# Side-chain replacements in a nanobody modelled against CysO

The starting design was a 121-residue nanobody positioned against the archaeal sulfur carrier protein CysO. All structures and outcomes below are model predictions, and none has been checked by experiment. Residues are numbered sequentially along each chain, without an antibody numbering scheme.

Target sequence: MVLEKHSWCMPKIRIRFFANFREFTKTGELEIEGDTVREILEMICNKFPGLDKILFTNGKLQPYVNIFLNGENILESNGMDNLLQPGEEIAIFPPVSGG

Starting nanobody: QVQLVESGGGLVQAGGSLRLSCAASGFDFSDVGVRWYRQAPGKEREWVAAISPGESIPYYADSVKGRFTISRDNAKNTVYLQMNSLKPEDTAVYYCNVLLDESPGLARLYWGQGTQVTVSA

The two are predicted to dock like this:
Amino acid sequence: MVLEKHSWCMPKIRIRFFANFREFTKTGELEIEGDTVREILEMICNKFPGLDKILFTNGKLQPYVNIFLNGENILESNGMDNLLQPGEEIAIFPPVSGG
Amino acid sequence: QVQLVESGGGLVQAGGSLRLSCAASGFDFSDVGVRWYRQAPGKEREWVAAISPGESIPYYADSVKGRFTISRDNAKNTVYLQMNSLKPEDTAVYYCNVLLDESPGLARLYWGQGTQVTVSA
């Protein structure tokens, strides 16, 4: 099936920032457009100066940063480059107790 | 008003080079990240490259790394995409975009109208 060029707005994705990430960005929630988690992370790092240094070291996610897509840890699922669908949610939070 | 205008596309032989421009008006280009995307007929759009605000750190998709170079000229409110060693699979319409706040908690992408790049074998 071939999709028409006029039908692809990028999906709108909700990002939720928790704890220190919420404090750094000064927002708990942001609605943003993007095709993949990787693109969304690039966009928010450019939108919030300094967030890249909090999330990444040498181009890799910090080990104590959790990014969940649809309830699954993105690092464990290798979902960074999978296409997102409208209305999906990305949660960014620090490690939780016992987790 | 916010506007982005891509230019510099054209027809080129494989192995050749083109330089695309993304010129902005209606906002300060130096404070935002800029991204290039491309889309060939019948294919999904593909992220190509991005450049950060401030330090102007470049990022590239694996398919173009080593061949394309993104750069920024803040005095001209313009971002460039230098495309070298072009291949027929680079044939696409190339778009730039920026992410700007529309309202609290809502950021929106603003796109240009695109510029056609055609690479012949």

The nanobody's CDR3 lay along a target strand, with Gly105 and Ala107 hydrogen-bonded backbone to backbone with target Glu31. Binder Arg35 and Asp101 formed salt bridges with Glu42 and Lys47 of the neighbouring target helix, while framework residues Tyr37, Arg45 and Trp111 covered target Met10. Each variant was compared with its parent sequence, the best design at that point.

## 1. p.Ile51Leu/p.Leu99Glu/p.Leu109Ser

In CDR2, Ile51 grazed target Asn46. In CDR3, Leu99 rested on target Ile32 and Lys47, and Leu109 on target Glu33 and Met43. Predicted affinity fell sharply, and no reliable pose emerged. Exchanging two interface leucines for polar residues plausibly removed hydrophobic packing, although no replacement was isolated.

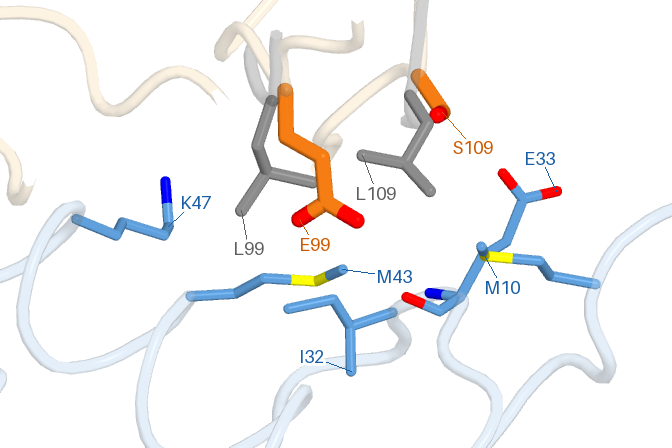
Binder p.Leu99Glu/p.Leu109Ser overlaid on the parent pose near target Ile32, Met43 and Lys47, with old side chains gray, new ones orange and target residues blue. Only one of the repeated predictions is pictured each time, with dashes for its possible hydrogen bonds; only those that persist from model to model count as bonds in the text.

## 2. p.Tyr59His/p.Leu99Ile

Tyr59 of CDR2 had no consistent target contact, whereas Leu99 lay against target Ile32 and Lys47. Predicted binding trailed far behind the parent's, with no dependable pose. Isoleucine branches closer to the backbone and might fit differently, but either replacement could have been responsible.

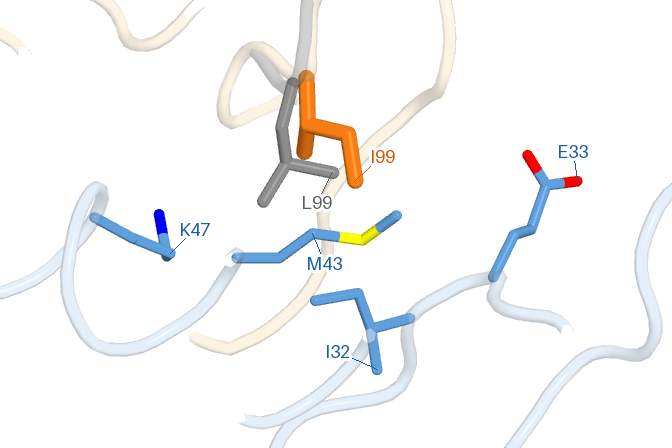
Binder p.Leu99Ile overlaid on the parent pose beside target Ile32, Met43 and Lys47.

## 3. p.Leu106Trp/p.Ala107Tyr

Both CDR3 residues met target Glu31, Leu106 by packing and Ala107 through its backbone. Modelled binding was greatly diminished, and the mutant could not be placed confidently. Two aromatic rings may have crowded the strand pairing.

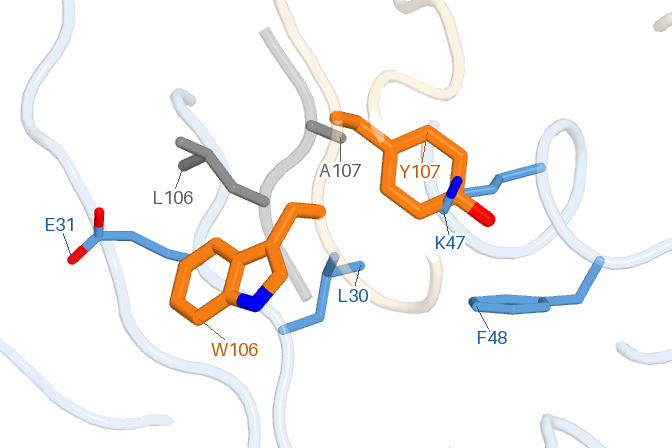
Binder p.Leu106Trp/p.Ala107Tyr overlaid on the parent pose near target Leu30, Glu31 and Lys47.

## 4. p.Ala107Leu

Here Ala107, the backbone partner of target Glu31, was replaced alone. Computed affinity dropped steeply and the pose became uncertain. Leucine can make the same backbone hydrogen bond, so its extra bulk was the likely obstacle.

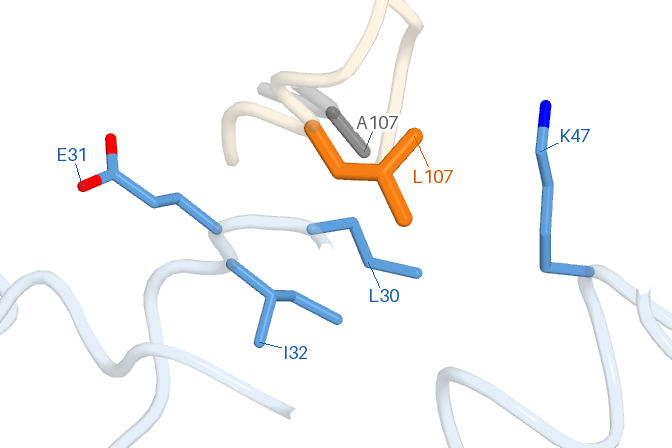
Binder p.Ala107Leu beside target Leu30, Glu31, Ile32 and Lys47.

## 5. p.Tyr59His

Tyr59, which did not regularly touch the target, was replaced by itself. Predicted binding fell well short of the parent's, without a credible pose. The contacts offered no explanation. Since this replacement sufficed for a large loss, variant 2 said little about p.Leu99Ile.

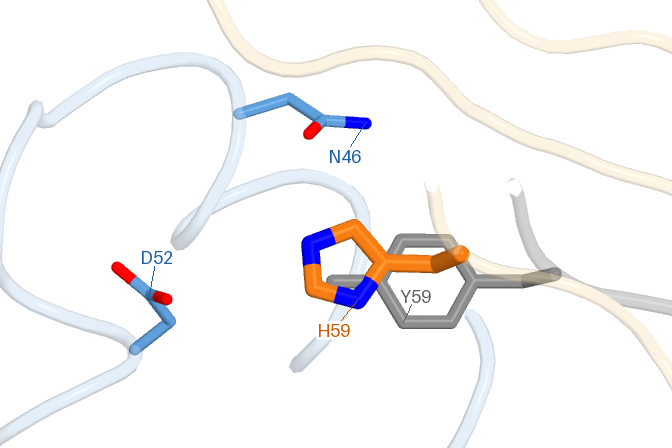
Binder p.Tyr59His with target Asn46 and Asp52.

## 6. p.Asp101Glu/p.Leu106Pro/p.Ala107His

Asp101 was paired with target Lys47, and Leu106 and Ala107 engaged target Glu31. Expected binding was much reduced, and no pose was convincing. Glutamate kept the charge, but proline restricts the backbone and histidine enlarged position 107, either of which could have disturbed the strand pairing.

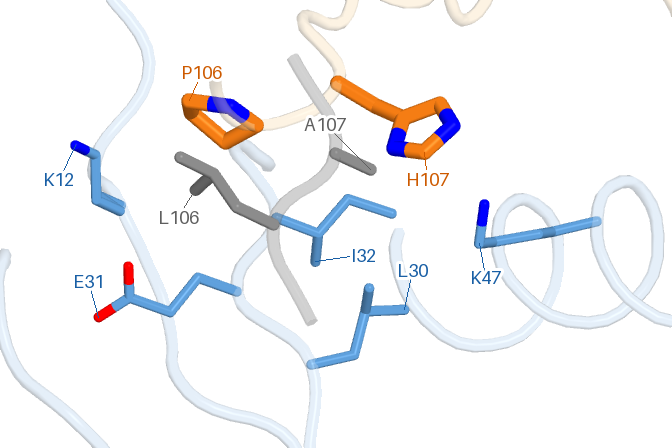
Binder p.Leu106Pro/p.Ala107His near target Leu30, Glu31 and Ile32.

## 7. p.Asp101Thr/p.Leu109Ile

Asp101 supplied the salt bridge to target Lys47, while Leu109 touched target Met43 and hydrogen-bonded to target Glu33 through its backbone. Predicted affinity declined heavily, leaving the placement unresolved. The missing charge, the altered branching or both may have mattered.

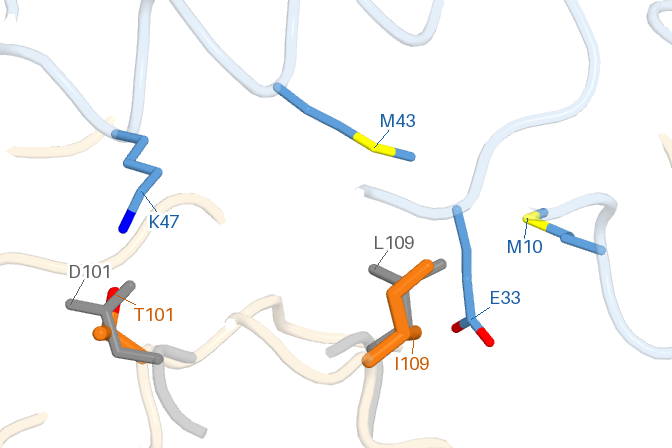
Binder p.Asp101Thr/p.Leu109Ile overlaid on the parent pose near target Glu33, Met43 and Lys47.

## 8. p.Gly33Asn/p.Ser52Tyr/p.Leu106His

Gly33 of CDR1 and Ser52 of CDR2 both brushed target Asn46, and Leu106 leaned on target Glu31. Modelled binding lagged far behind the parent's, with no trustworthy pose. Enlarging two small residues facing the helix may have obstructed its approach.

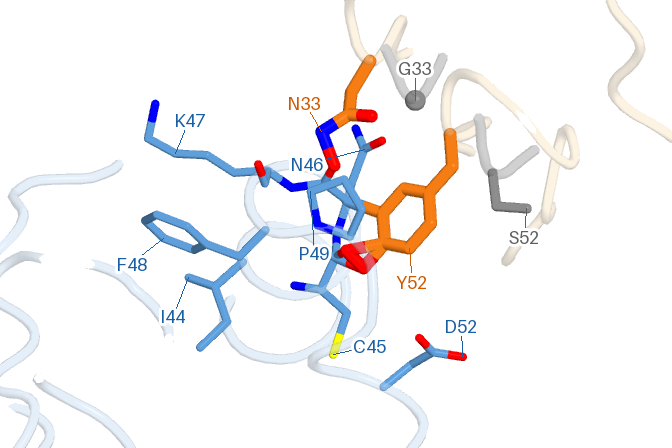
Binder p.Gly33Asn/p.Ser52Tyr near target Cys45, Asn46 and Lys47.

## 9. p.Ile51Asn/p.Tyr59His/p.Leu106Val

Ile51 lightly touched target Asn46, Tyr59 lacked a regular partner, and Leu106 lay on target Glu31. Predicted binding was enhanced, and this mutant became the parent sequence.

The pose shifted. The Asn51 backbone hydrogen-bonded to target Asn46, His59 hydrogen-bonded to target Asp52, and Val106 kept the Glu31 contact. Binder Arg45 gained a salt bridge to target Glu39 as Tyr37 lost its hydrogen bond there. The new bonds may have helped, but p.Tyr59His had fared poorly alone, so credit belonged to the combination.

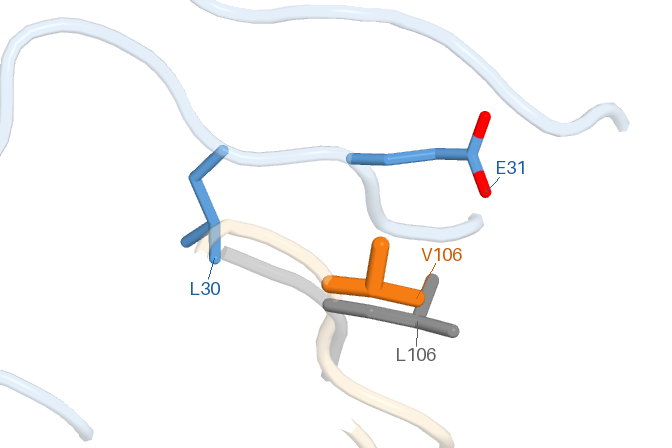
Binder p.Leu106Val beside target Leu30 and Glu31.

## 10. p.Ala50Val

In the shifted pose, Ala50 of CDR2 only skimmed target Asn46. Computed affinity rose, and the replacement was carried forward. Val50 packed against target Glu42 as the pose moved again. Binder Arg35 regained its Glu42 salt bridge, while the Arg45 bridge to target Glu39 disappeared. The slightly larger side chain probably helped seat the helix in this background.

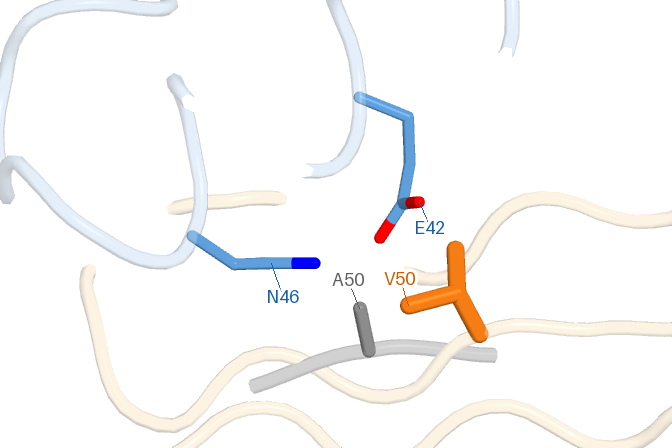
Binder p.Ala50Val with target Glu42 and Asn46.

## 11. p.Ala107Arg

Ala107 still shared a backbone hydrogen bond with target Glu31. Predicted binding was far below the parent's, and no firm pose was found. A positive charge might have suited the nearby glutamate, but this result, like that with leucine, suggested too little room.

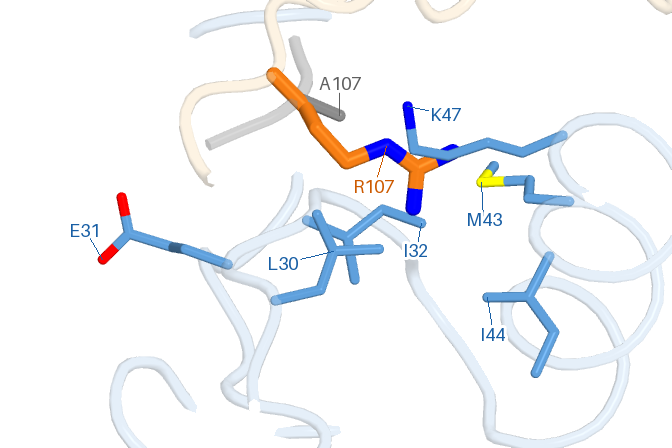
Binder p.Ala107Arg overlaid on the parent pose near target Glu31, Ile32 and Lys47.

## 12. p.Ser52Gln

Ser52 now hydrogen-bonded to target Asn46. Modelled binding was diminished. Gln52 touched Asn46 without that bond, and binder Arg35 and Val50 stopped packing against target Glu42. The longer side chain may have held the helix away.

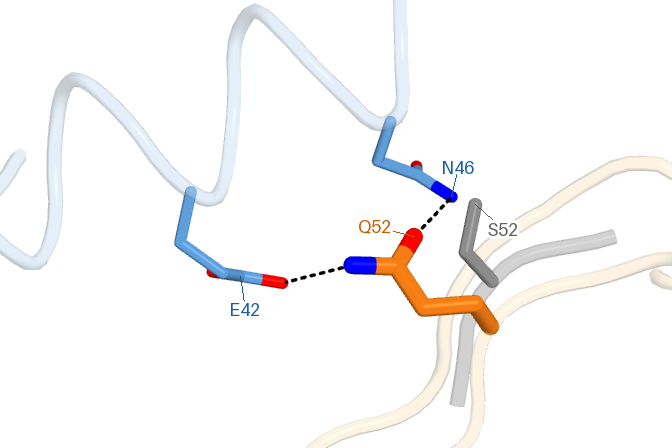
Binder p.Ser52Gln with target Glu42 and Asn46.

## 13. p.Gly33His/p.Glu55Gly/p.Ala107His

Gly33 grazed target Asn46, Glu55 of CDR2 formed a salt bridge with target Lys53, and Ala107 paired with target Glu31. Predicted affinity plunged, and the pose was indeterminate. Crowding at position 107 would have fitted earlier results, but the lost bridge and enlarged position 33 were also candidates.

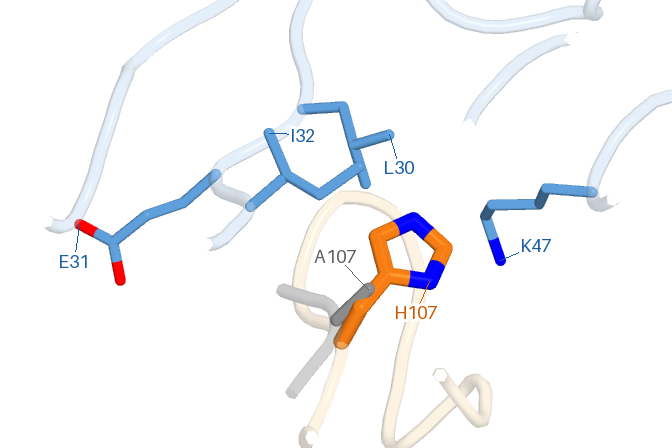
Binder p.Ala107His overlaid on the parent pose near target Leu30, Glu31 and Ile32.

## 14. p.Ser52Trp/p.Arg108Phe

Ser52 bonded to target Asn46. Arg108 of CDR3 formed a salt bridge with target Glu31 and touched target Glu33 and the like-charged Lys12. Expected binding trailed the parent's by a wide margin, with no reliable placement. Bulk beside the helix and loss of the bridge were both plausible causes.

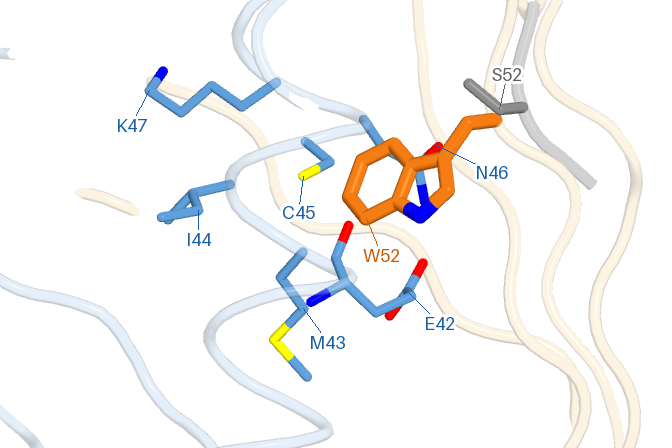
Binder p.Ser52Trp overlaid on the parent pose near target Glu42, Cys45 and Asn46.

## 15. p.Val50Ala/p.Ser56Ile

Val50 rested on target Glu42, and Ser56 of CDR2 hardly reached target Asp52. Predicted binding was strengthened, making this the new parent sequence.

Ala50 retained the Glu42 contact, and Ile56 packed against target Cys45, Asp52 and Phe56. Binder Tyr37, Gln39 and Arg45 gained packing with target Trp8, although the contacts of Ser52 and Leu99 with target Asn46 and Lys47 lapsed or loosened. Hydrophobic packing by Ile56 was the likelier benefit, but it was not tested separately.

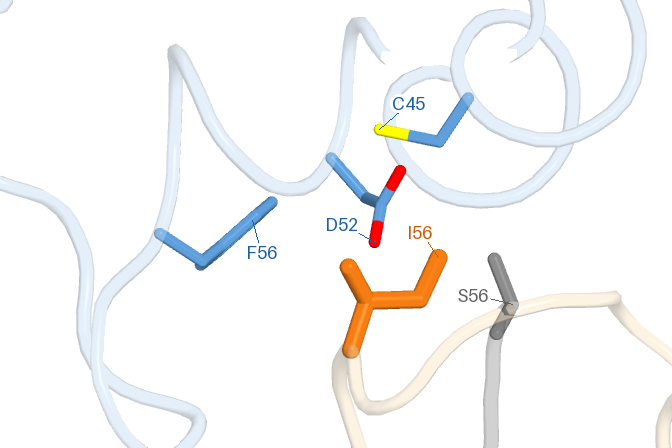
Binder p.Ser56Ile beside target Cys45, Asp52 and Phe56, with the old binder overlaid on the new pose.

## 16. p.Gly33Tyr

The Gly33 backbone now hydrogen-bonded to target Asn46. Computed affinity decreased greatly, and no confident placement remained. Such a close approach probably left no space for a side chain, consistent with the asparagine and histidine variants.

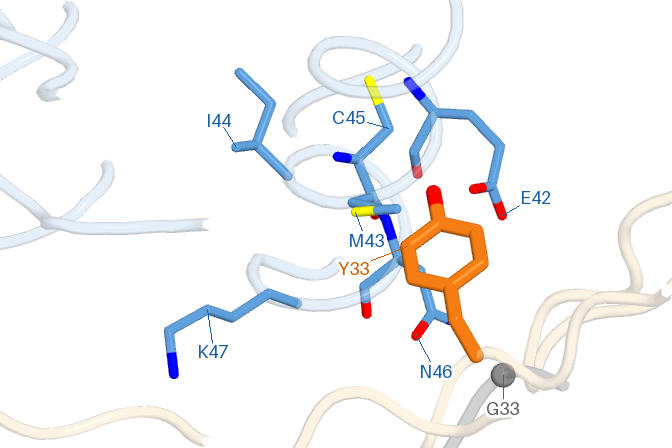
Binder p.Gly33Tyr overlaid on the parent pose near target Glu42, Asn46 and Lys47.

## 17. p.Arg108Tyr

Arg108 lay against target Lys12 and Glu33 and bridged to target Glu31. Predicted binding fell far behind the parent's, and the pose was unresolved. Attraction to the glutamate apparently outweighed repulsion from the lysine, which also fitted the phenylalanine variant.

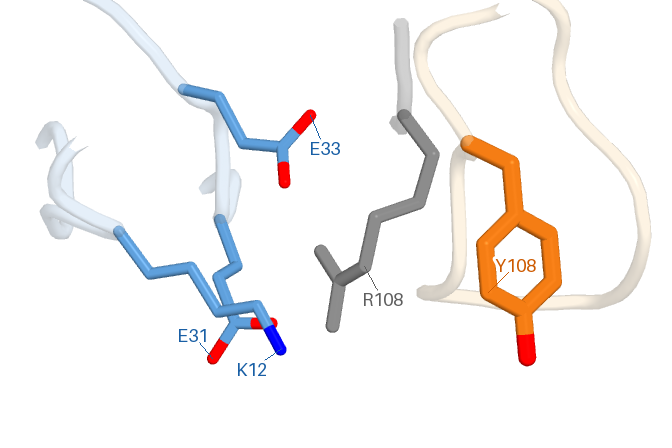
Binder p.Arg108Tyr overlaid on the parent pose with target Lys12, Glu31 and Glu33.

## The resulting design and the preferences of CysO

Variant 15 was the best overall, differing from the start by p.Ile51Asn/p.Ser56Ile/p.Tyr59His/p.Leu106Val. Its predicted binding was far better than the starting design's, although the interface was modelled with only moderate confidence. The hydrogen bonds first made by Asn51 and His59 were no longer among its main contacts.

Final nanobody: QVQLVESGGGLVQAGGSLRLSCAASGFDFSDVGVRWYRQAPGKEREWVAANSPGEIIPHYADSVKGRFTISRDNAKNTVYLQMNSLKPEDTAVYYCNVLLDESPGVARLYWGQGTQVTVSA

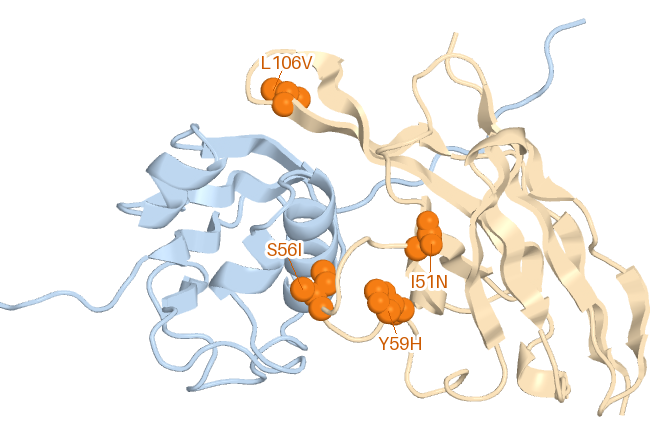
The final complex, with the target pale blue, the binder pale orange and side chains differing from the start shown as orange spheres.

Along the target strand, the predictions favored backbone bonding by binder residues 105, 107 and 109, with a small alanine at 107 and arginine at 108 opposite target Glu31. Against the helix, they favored glycine at binder position 33, serine at 52, and alanine or valine at 50. Hydrophobic Ile56 appeared to suit target Cys45 and Phe56.

The favored design also kept Leu99 and Leu109 on target Met43, the salt bridges from Arg35 and Asp101 to target Glu42 and Lys47, and framework packing over target Trp8 and Met10, though none of these was tested alone. The predictions argued most clearly against larger side chains at binder positions 33, 52 and 107, and against trading Arg108 for an uncharged aromatic ring.